Nanobody design against a GFA family protein from Rhizobium rosettiformans

The starting design is a 112-residue nanobody that sits against strands and loops of its target, a GFA family protein from Rhizobium rosettiformans, using all three CDRs and some framework.

Target sequence: MTKLSELQGVRRLRGGCMCGAVAYEITDRFLYAMNCHCSKCRRTTGSAFKPIAGVAVEDFAVTAGSEALFRHGDPEGIHDMHCRTCGSLIYSWIAENGSVKVHVPMGTLSDPPSMKPSMHIFVGSKASWYEILDDLPQFEEFPD

Starting nanobody: EVQLVESGGGLVQAGGSLRLSCVASGITFSLHQLAWYRQPPGNERDWVATIAGSYTTYADSVKGRFTVSRDNAKNTLYLQMNSLEPEDTATYYCWDNNYLIWGQGTLVTVSS

Co-folded model of the target and the binder:
């Protein structure tokens, strides 16, 4: 069986919302994958943390149901895109310092990615009711 | 006051070609994800093509015949349509995914 890490950059992964109205494709070439415990990530997902796949703009595209998207935030800056029908968070647009990254919550992927989360960030804002039990590196904000 | 305005539609014989344009005003496309959709008469709006940075992707029904592109200096999105078939008859709409807005549409009619 071929290891997923050996497939990095070769595949396009599919994903979408709970109800099927919104679909996307993402290149299996993540710049990073991490679990973000910041309060915004917890609130936008309703979860203890947001498992983020970070990709370049050209590695992510909505392929169906664009008209079912709902935007929260600045269309030119940082914003979240949800399915307006079922509420699933589909991606976040992170425009900062002249660059843009797309953050995809990994729970919306239909195909297994080659990269898994490698760290926990913003653990200074971790939910008090959740305990991290893996041995991944933990950072109060970002790694050095 | 953001607007998308499509142009370039018209009547064409099967096998012919058309190039659609979509010009934005009130915004700059820059890195926005942009798409073309089409609505055949009496049917729902269907996705045609998306451009995200240098990445392009197409509906199966148009692969190899249609090409989406953009010229950021002219703030314009294009759709080159070749080998047109009567089934391509539709109103074509420009879409900006960052703003979640449609253009007015431009009608393409392909006669047999």
């Amino acid at each position: 069986m071929t290891k997923l890490s050996e497939l990095q950059g070769v595949r396009r992964l599919r994903g979408g919302c709970m109800c099927g109205a919104v679909a996307y494709e993402i290149t299996d070439r993540f710049l990073y994958a991490m679990n973000c415990h910041c309060s915004k990530c917890r609130r936008t997902t309703g979860s203890a943390f947001k498992p983020i796949a970070g990709v370049a703009v050209e590695d992510f595209a909505v392929t169906a149901g664009s008209e079912a998207l709902f935007r929260h935030g600045d269309p030119e800056g940082i914003h979240d895109m949800h399915c307006r029908t079922c509420g699933s968070l589909i991606y976040s647009w992170i425009a900062e310092n002249g660059s843009v990254k797309v953050h995809v919550p990994m729970g919306t992927l239909s195909d297994p990615p080659s990269m898994k989360p490698s760290m926990h960030i913003f653990v200074g804002s971790k939910a008090s009711w959740y305990e991290i039990l893996d041995d991944l590196p933990q950072f109060e904000e970002f790694p050095d | 006051e953001v607007q998308l305005v499509e142009s370039g539609g018209g009547l064409v014989q099967a096998g012919g070609s058309l190039r659609l344009s979509c010009v934005a005003s009130g915004i700059t496309f820059s890195l926005h994800q942009l798409a073309w959709y089409r609505q055949p008469p009496g049917n729902e709006r269907d996705w045609v093509a998306t451009i995200a940075g240098s990445y392009t992707t197409y509906a199966d029904s148009v692969k190899g015949r249609f090409t989406v592109s953009r010229d950021n200096a002219k703030n314009t999105l294009y759709l080159q349509m070749n080998s047109l078939e009567p089934e391509d008859t539709a109103t074509y709409y420009c879409w900006d995914n960052n703003y979640l807005i449609w253009g007015q549409g431009t009608l393409v009619t392909v006669s047999s």

Numbering is sequential along each chain and follows no antibody scheme. In CDR1, L31 lies against target W93 and V100. In CDR2, Y55 hydrogen-bonds to target R12 and E25. In CDR3, N97 bonds to target S66 and Y91, N98 and Y99 meet the target loop around P75, and L100 rests on target L69, F70, R71 and M81.

All structures and binding outcomes here are computed, and none has been checked by experiment. Each round changes the binder and compares it with the reference, the best design so far.

What F29→I + Y99→W produces in round 1 is tighter predicted binding. Position 29 in CDR1 has no lasting target contact either way. In CDR3, tryptophan keeps tyrosine's contacts, lying against target P75 and E76 and hydrogen-bonding to E76. Its larger ring may cover the proline better, though the changes are not tested separately. Binder N98 gains target H79, while framework Y37 and W47 lose their contacts with target S66 and T63. Both changes are carried forward.

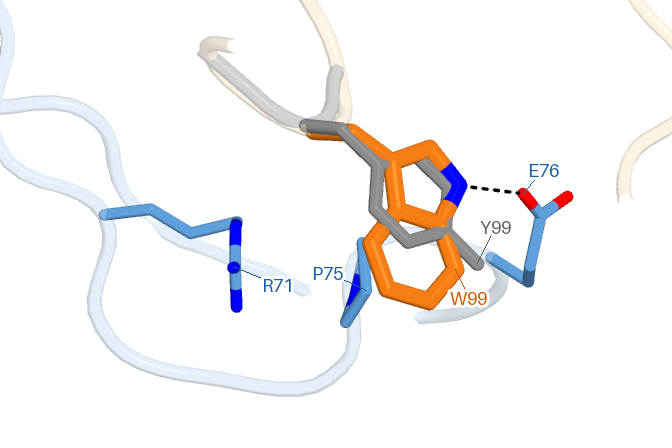
Y99→W beside target R71, P75 and E76, with the old side chain gray, the new one orange and target residues blue, as in all the close-ups. Each close-up shows one of several predicted models, with close polar atoms joined by dashes; the discussion ignores those that don't recur across predictions.

Round 2, H32→G + Y55→F: predicted binding deteriorates sharply versus the reference. H32 in CDR1 only brushes the target, but glycine may make its loop more flexible. Phenylalanine at 55 stays against target R12 and A61 but lacks the hydroxyl that bonded to E25. Binder W99 also loses its bond to target E76. Either change could be responsible.

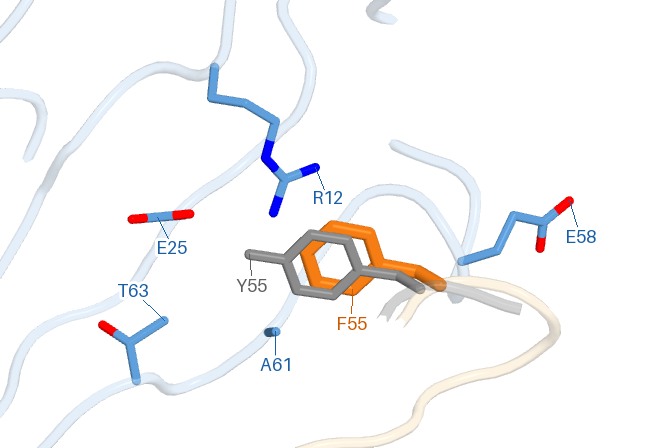
Y55→F with target R12, E25, E58, A61 and T63.

In round 3 the binder is altered by L31→M + W99→R. Its predicted grip is thereby greatly loosened. Methionine keeps target V100 but loses W93. Arginine forms a salt bridge with target E76 and still touches P75, while neighboring binder N98 loses its bond to the P75 backbone and its contact with H79. The new charge pair evidently cannot offset what the two changes cost.

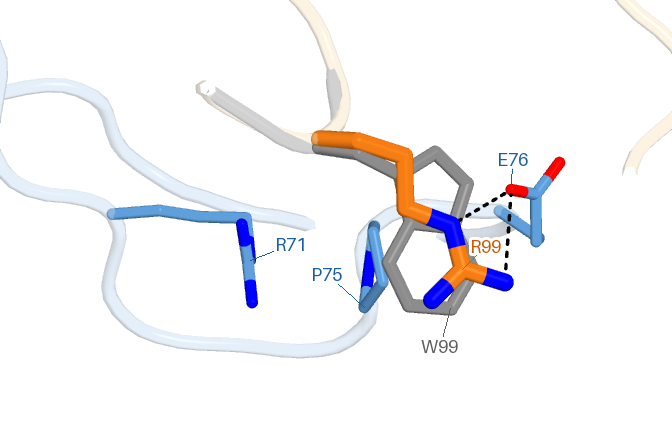
W99→R with target R71, P75 and E76.

What H32→Y + A52→M produces in round 4 is much weaker predicted binding, with no reliable placement on the target. H32 had grazed target E76 and W93, and A52 in CDR2 had grazed E58, F60 and A61. Both replacements are larger, so crowding is plausible, but there are no trustworthy new contacts to confirm it.

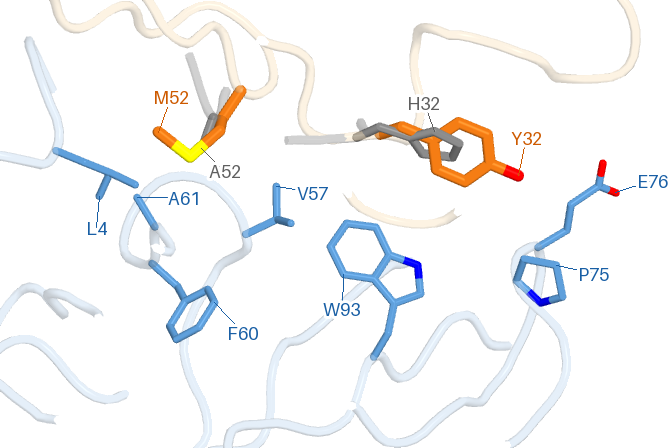
H32→Y and A52→M with target residues including F60, A61, E76 and W93.

Round 5, T28→K + S30→R + T57→Y: predicted binding improves over the reference. The two CDR1 positions make no steady target contact before or after. In CDR2, tyrosine reaches where threonine did not, bonding to target R12 and E25 and lying over A61 and T63, while binder Y55 gives up A61. This is the most visible gain, although the added positive charges may also contribute. All three changes are carried forward.

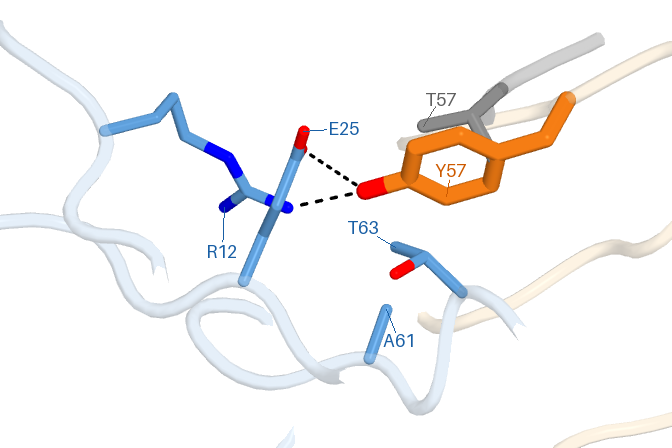
T57→Y with target R12, E25, A61 and T63.

In round 6 the binder is altered by L31→I + L100→F. Its modelled grip is thereby loosened. Isoleucine adds target V57 to W93 and V100, and phenylalanine meets the same target residues as leucine did. However, binder W95 in CDR3 comes away from target S66 and E67. The bulkier ring may shift that loop, but its effect is not isolated.

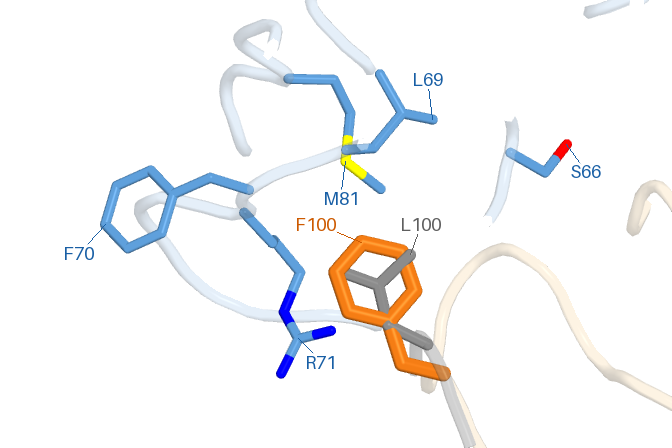
L100→F with target S66, L69, F70, R71 and M81.

What Q33→M + N98→F produces in round 7 is far weaker predicted binding, and the complex can no longer be modelled with confidence. Q33 in CDR1 had bonded to the backbone of target V62, and N98 to the backbone of P75. Neither replacement has an amide side chain, so both probably leave a target backbone group without its partner.

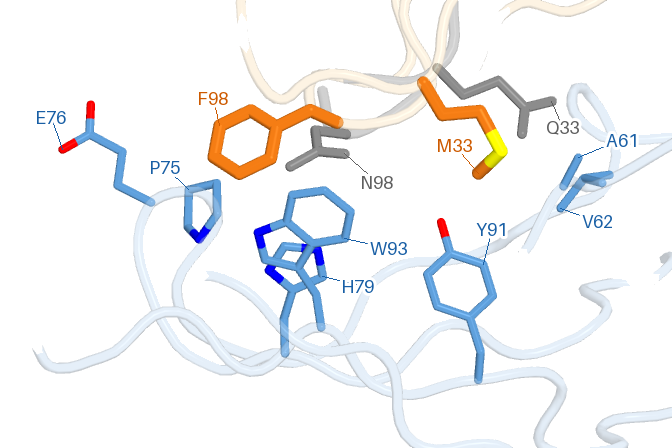
Q33→M and N98→F with target residues including V62, P75, H79 and W93.

Round 8, L100→S: predicted binding falls far below the reference. Leucine had rested on target L69, F70, R71 and M81, and serine holds none of them. With no other change involved, the loss belongs to this position. A small polar side chain presumably leaves this largely hydrophobic patch uncovered.

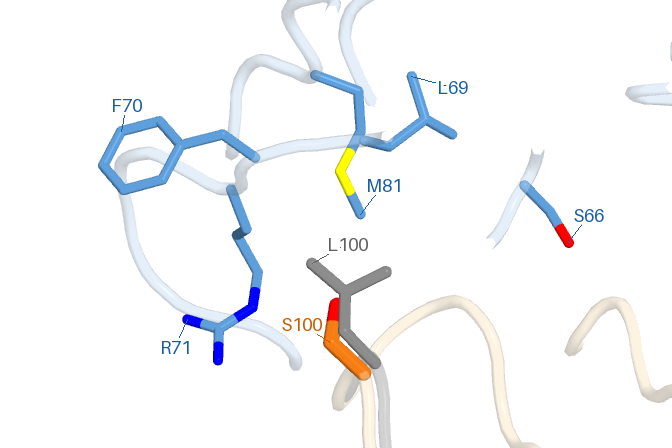
L100→S with target S66, L69, F70, R71 and M81.

In round 9 the binder is altered by Y57→S + N97→Q + W99→F. Its predicted grip stays about as it was. Serine gives up all of tyrosine's contacts. Glutamine preserves the bonds to target S66 and Y91 and also reaches V62 and L69. Phenylalanine stays against target P75 and E76, losing the E76 bond but making a backbone bond to R71. Gains and losses may cancel, and the reference stands.

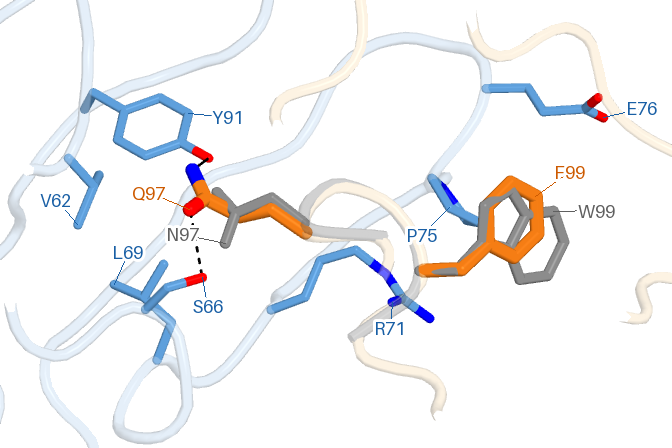
N97→Q and W99→F with target V62, S66, L69, R71, P75, E76 and Y91.

What Y55→K + L100→I produces in round 10 is much weaker predicted binding. Lysine leaves target R12 for T27 and E58, possibly repelled by the arginine's like charge. Isoleucine touches the same target residues as leucine, though its branching could alter the fit. Binder L31 loses target W93, and binder Q33 shifts from target V62 toward F60 and A61, suggesting a wider readjustment that cannot be assigned to either change.

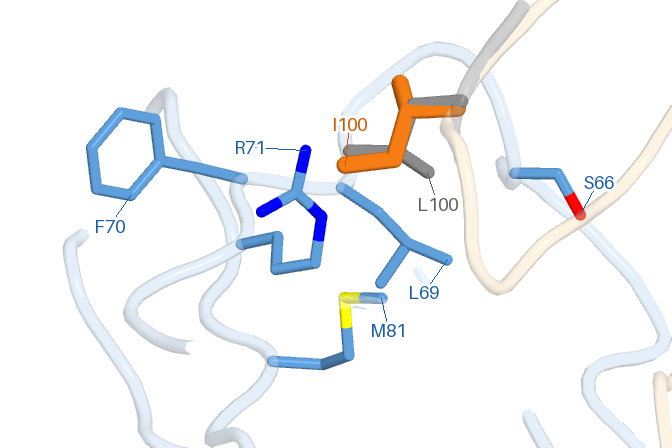
L100→I with target S66, L69, F70, R71 and M81.

Round 11, L31→Q + W95→K: predicted binding deteriorates severely, leaving no dependable model of the complex. L31 had covered target W93 and V100, and W95 had lain against S66 and E67. Glutamine brings a polar group to a hydrophobic patch, and lysine removes a broad ring, so either could be costly.

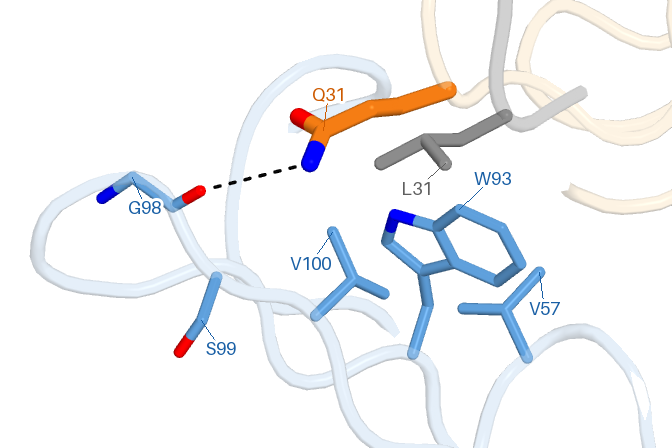
L31→Q with target V57, W93, G98, S99 and V100.

In round 12 the binder is altered by I27→K + L31→V + N98→W. Its predicted grip is thereby greatly weakened, and its position on the target becomes uncertain. I27 in CDR1 had only skimmed target E76, and valine shortens the side chain facing W93 and V100. Tryptophan puts a large ring where asparagine bonded to the target P75 backbone. That is a plausible cause, but the three effects cannot be separated.

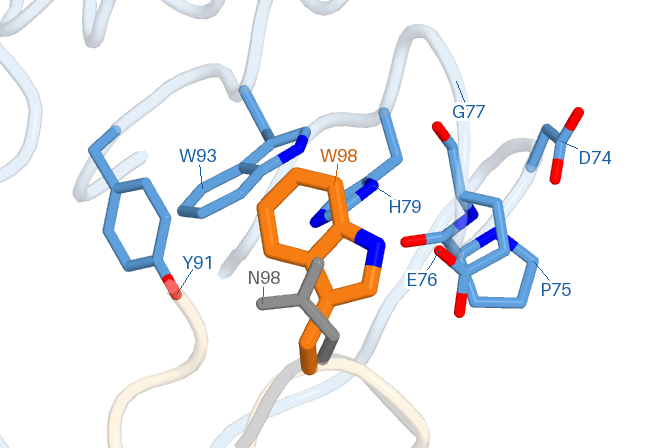
N98→W, laid onto the earlier design's pose, with target residues including P75, H79, Y91 and W93.

What S54→N + Y57→F produces in round 13 is weaker predicted binding. In CDR2, asparagine loses serine's faint contact with target E58. Phenylalanine still covers target A61 and T63 but cannot bond to R12 and E25. Those bonds are an incomplete explanation, since the round 9 variant also lacked them and held level. The change at 54 may matter too.

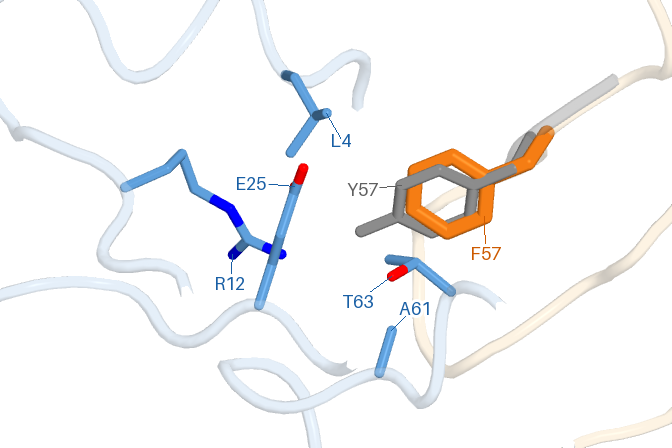
Y57→F with target L4, R12, E25, A61 and T63.

Round 14, Y57→L: predicted binding holds roughly steady versus the reference. Leucine retains only target T63, but binder S54 now bonds to the backbone of target E58, and binder Y55 to target T27. CDR2 seems able to compensate, so tyrosine's hydrogen bonds at 57 appear dispensable. With no clear gain, tyrosine stays.

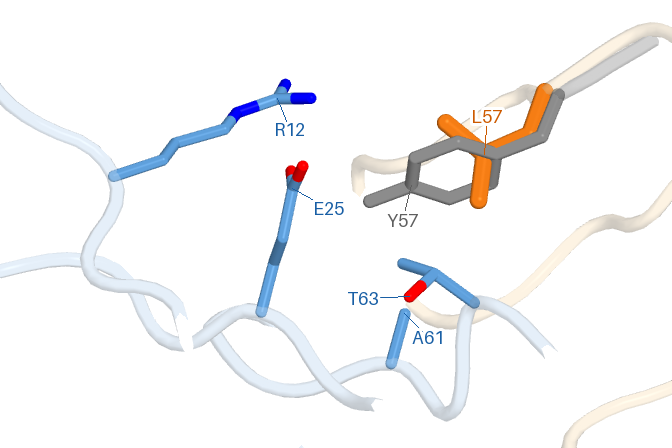
Y57→L with target R12, E25, A61 and T63.

In round 15 the binder is altered by L31→P. Its predicted grip is thereby tightened. Proline keeps target W93 and V100 and adds V57. Its compact nonpolar ring suits this patch and may also stiffen CDR1. Isoleucine reached the same residues in round 6, in a variant that fared worse with a second change, so the added contact may not be the whole reason. Proline is carried forward.

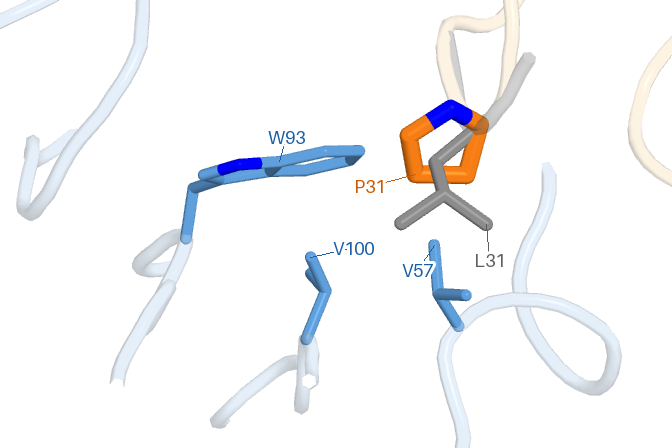
L31→P with target V57, W93 and V100.

What P31→Y + Y55→H + N97→T produces in round 16 is weaker predicted binding. Tyrosine at 31 still meets target V57, W93 and V100, and histidine still lies against target R12. Threonine, however, loses asparagine's bonds to target S66 and Y91, probably for lack of reach. That is the clearest loss, though giving up proline may add to it.

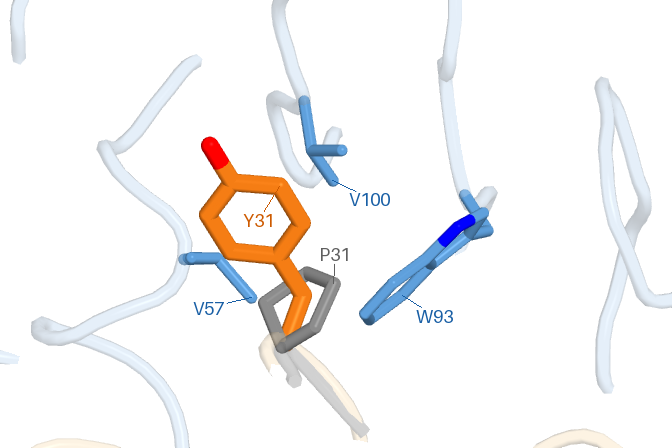
P31→Y with target V57, W93 and V100.

Round 17, P31→D + N98→T: predicted binding drops far below the reference, and no credible bound arrangement emerges. Aspartate would place a charge against target V57, W93 and V100. Threonine may be unable to reproduce asparagine's bond to the target P75 backbone or its fit against H79 and W93. Either could account for the result.

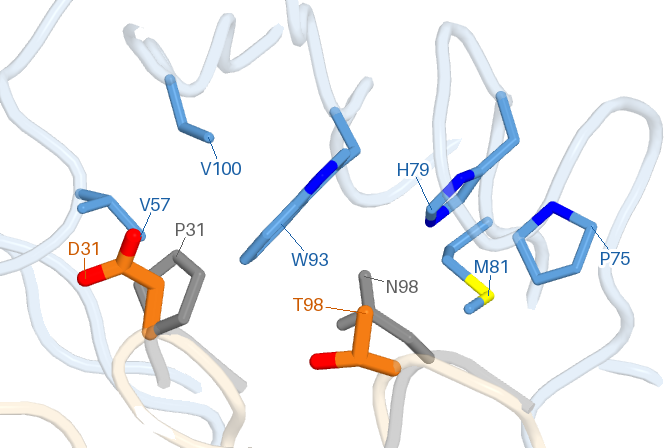
P31→D and N98→T, laid onto the earlier design's pose, with target V57, P75, H79, M81, W93 and V100.

In round 18 the binder is altered by N98→Y. Its predicted grip is thereby greatly loosened, and it no longer settles convincingly on the target. Asparagine had lain against target H79 and W93, bonding to the P75 backbone and, through its own backbone, to R71. Here one change is enough to undo the interface. Together with the phenylalanine, tryptophan and threonine variants, this suggests a site that needs both the size and the hydrogen bonding of a small amide.

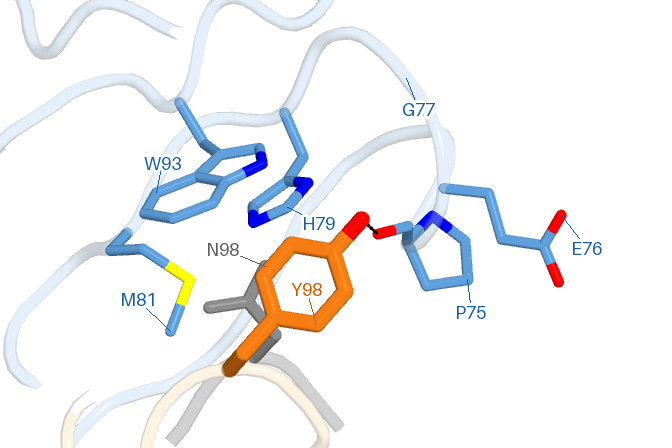
N98→Y with target P75, E76, G77, H79, M81 and W93.

The best design overall is the one from round 15, carrying T28→K + F29→I + S30→R + L31→P + T57→Y + Y99→W. Its interface is modelled with confidence, and its predicted binding is far better than the starting design's.

Final nanobody: EVQLVESGGGLVQAGGSLRLSCVASGIKIRPHQLAWYRQPPGNERDWVATIAGSYTYYADSVKGRFTVSRDNAKNTLYLQMNSLEPEDTATYYCWDNNWLIWGQGTLVTVSS

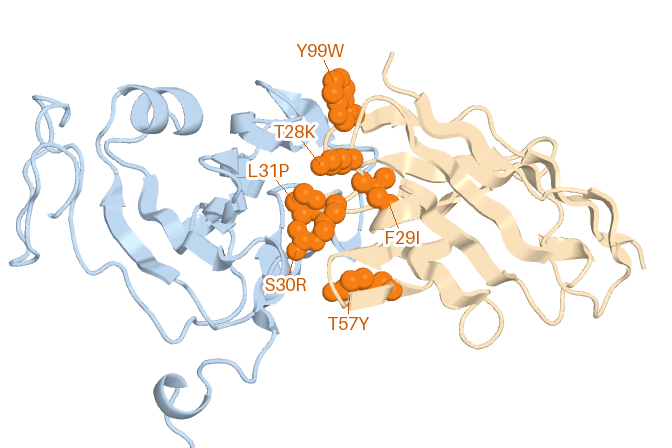
The whole final complex, with the target pale blue, the binder pale orange and the side chains that differ from the start as orange spheres.

The predictions favor an interface anchored by CDR3, most clearly by asparagine at binder position 98, beside target P75, H79 and W93, and leucine at 100, on target L69, F70, R71 and M81. They also favor an amide at 97 that reaches target S66 and Y91, and an aromatic ring at 99 against target P75 and E76. In CDR1, proline at 31 is the preferred partner for target V57, W93 and V100. In CDR2, position 57 is tolerant, with tyrosine and leucine about equal. Binder H32, Q33, A52, Y55 and W95 are best retained, although they were only ever changed alongside other residues.

The clearest things to avoid, on these predictions, are a bulky ring at binder position 98 and a small polar residue at 100. Evidence from combined changes also argues against polar or charged residues at 31, threonine at 97, arginine at 99, and added bulk at 32 and 52. Even a conservative swap at 100 deserves caution, since variants with isoleucine or phenylalanine there kept leucine's contacts and were still predicted to bind less well.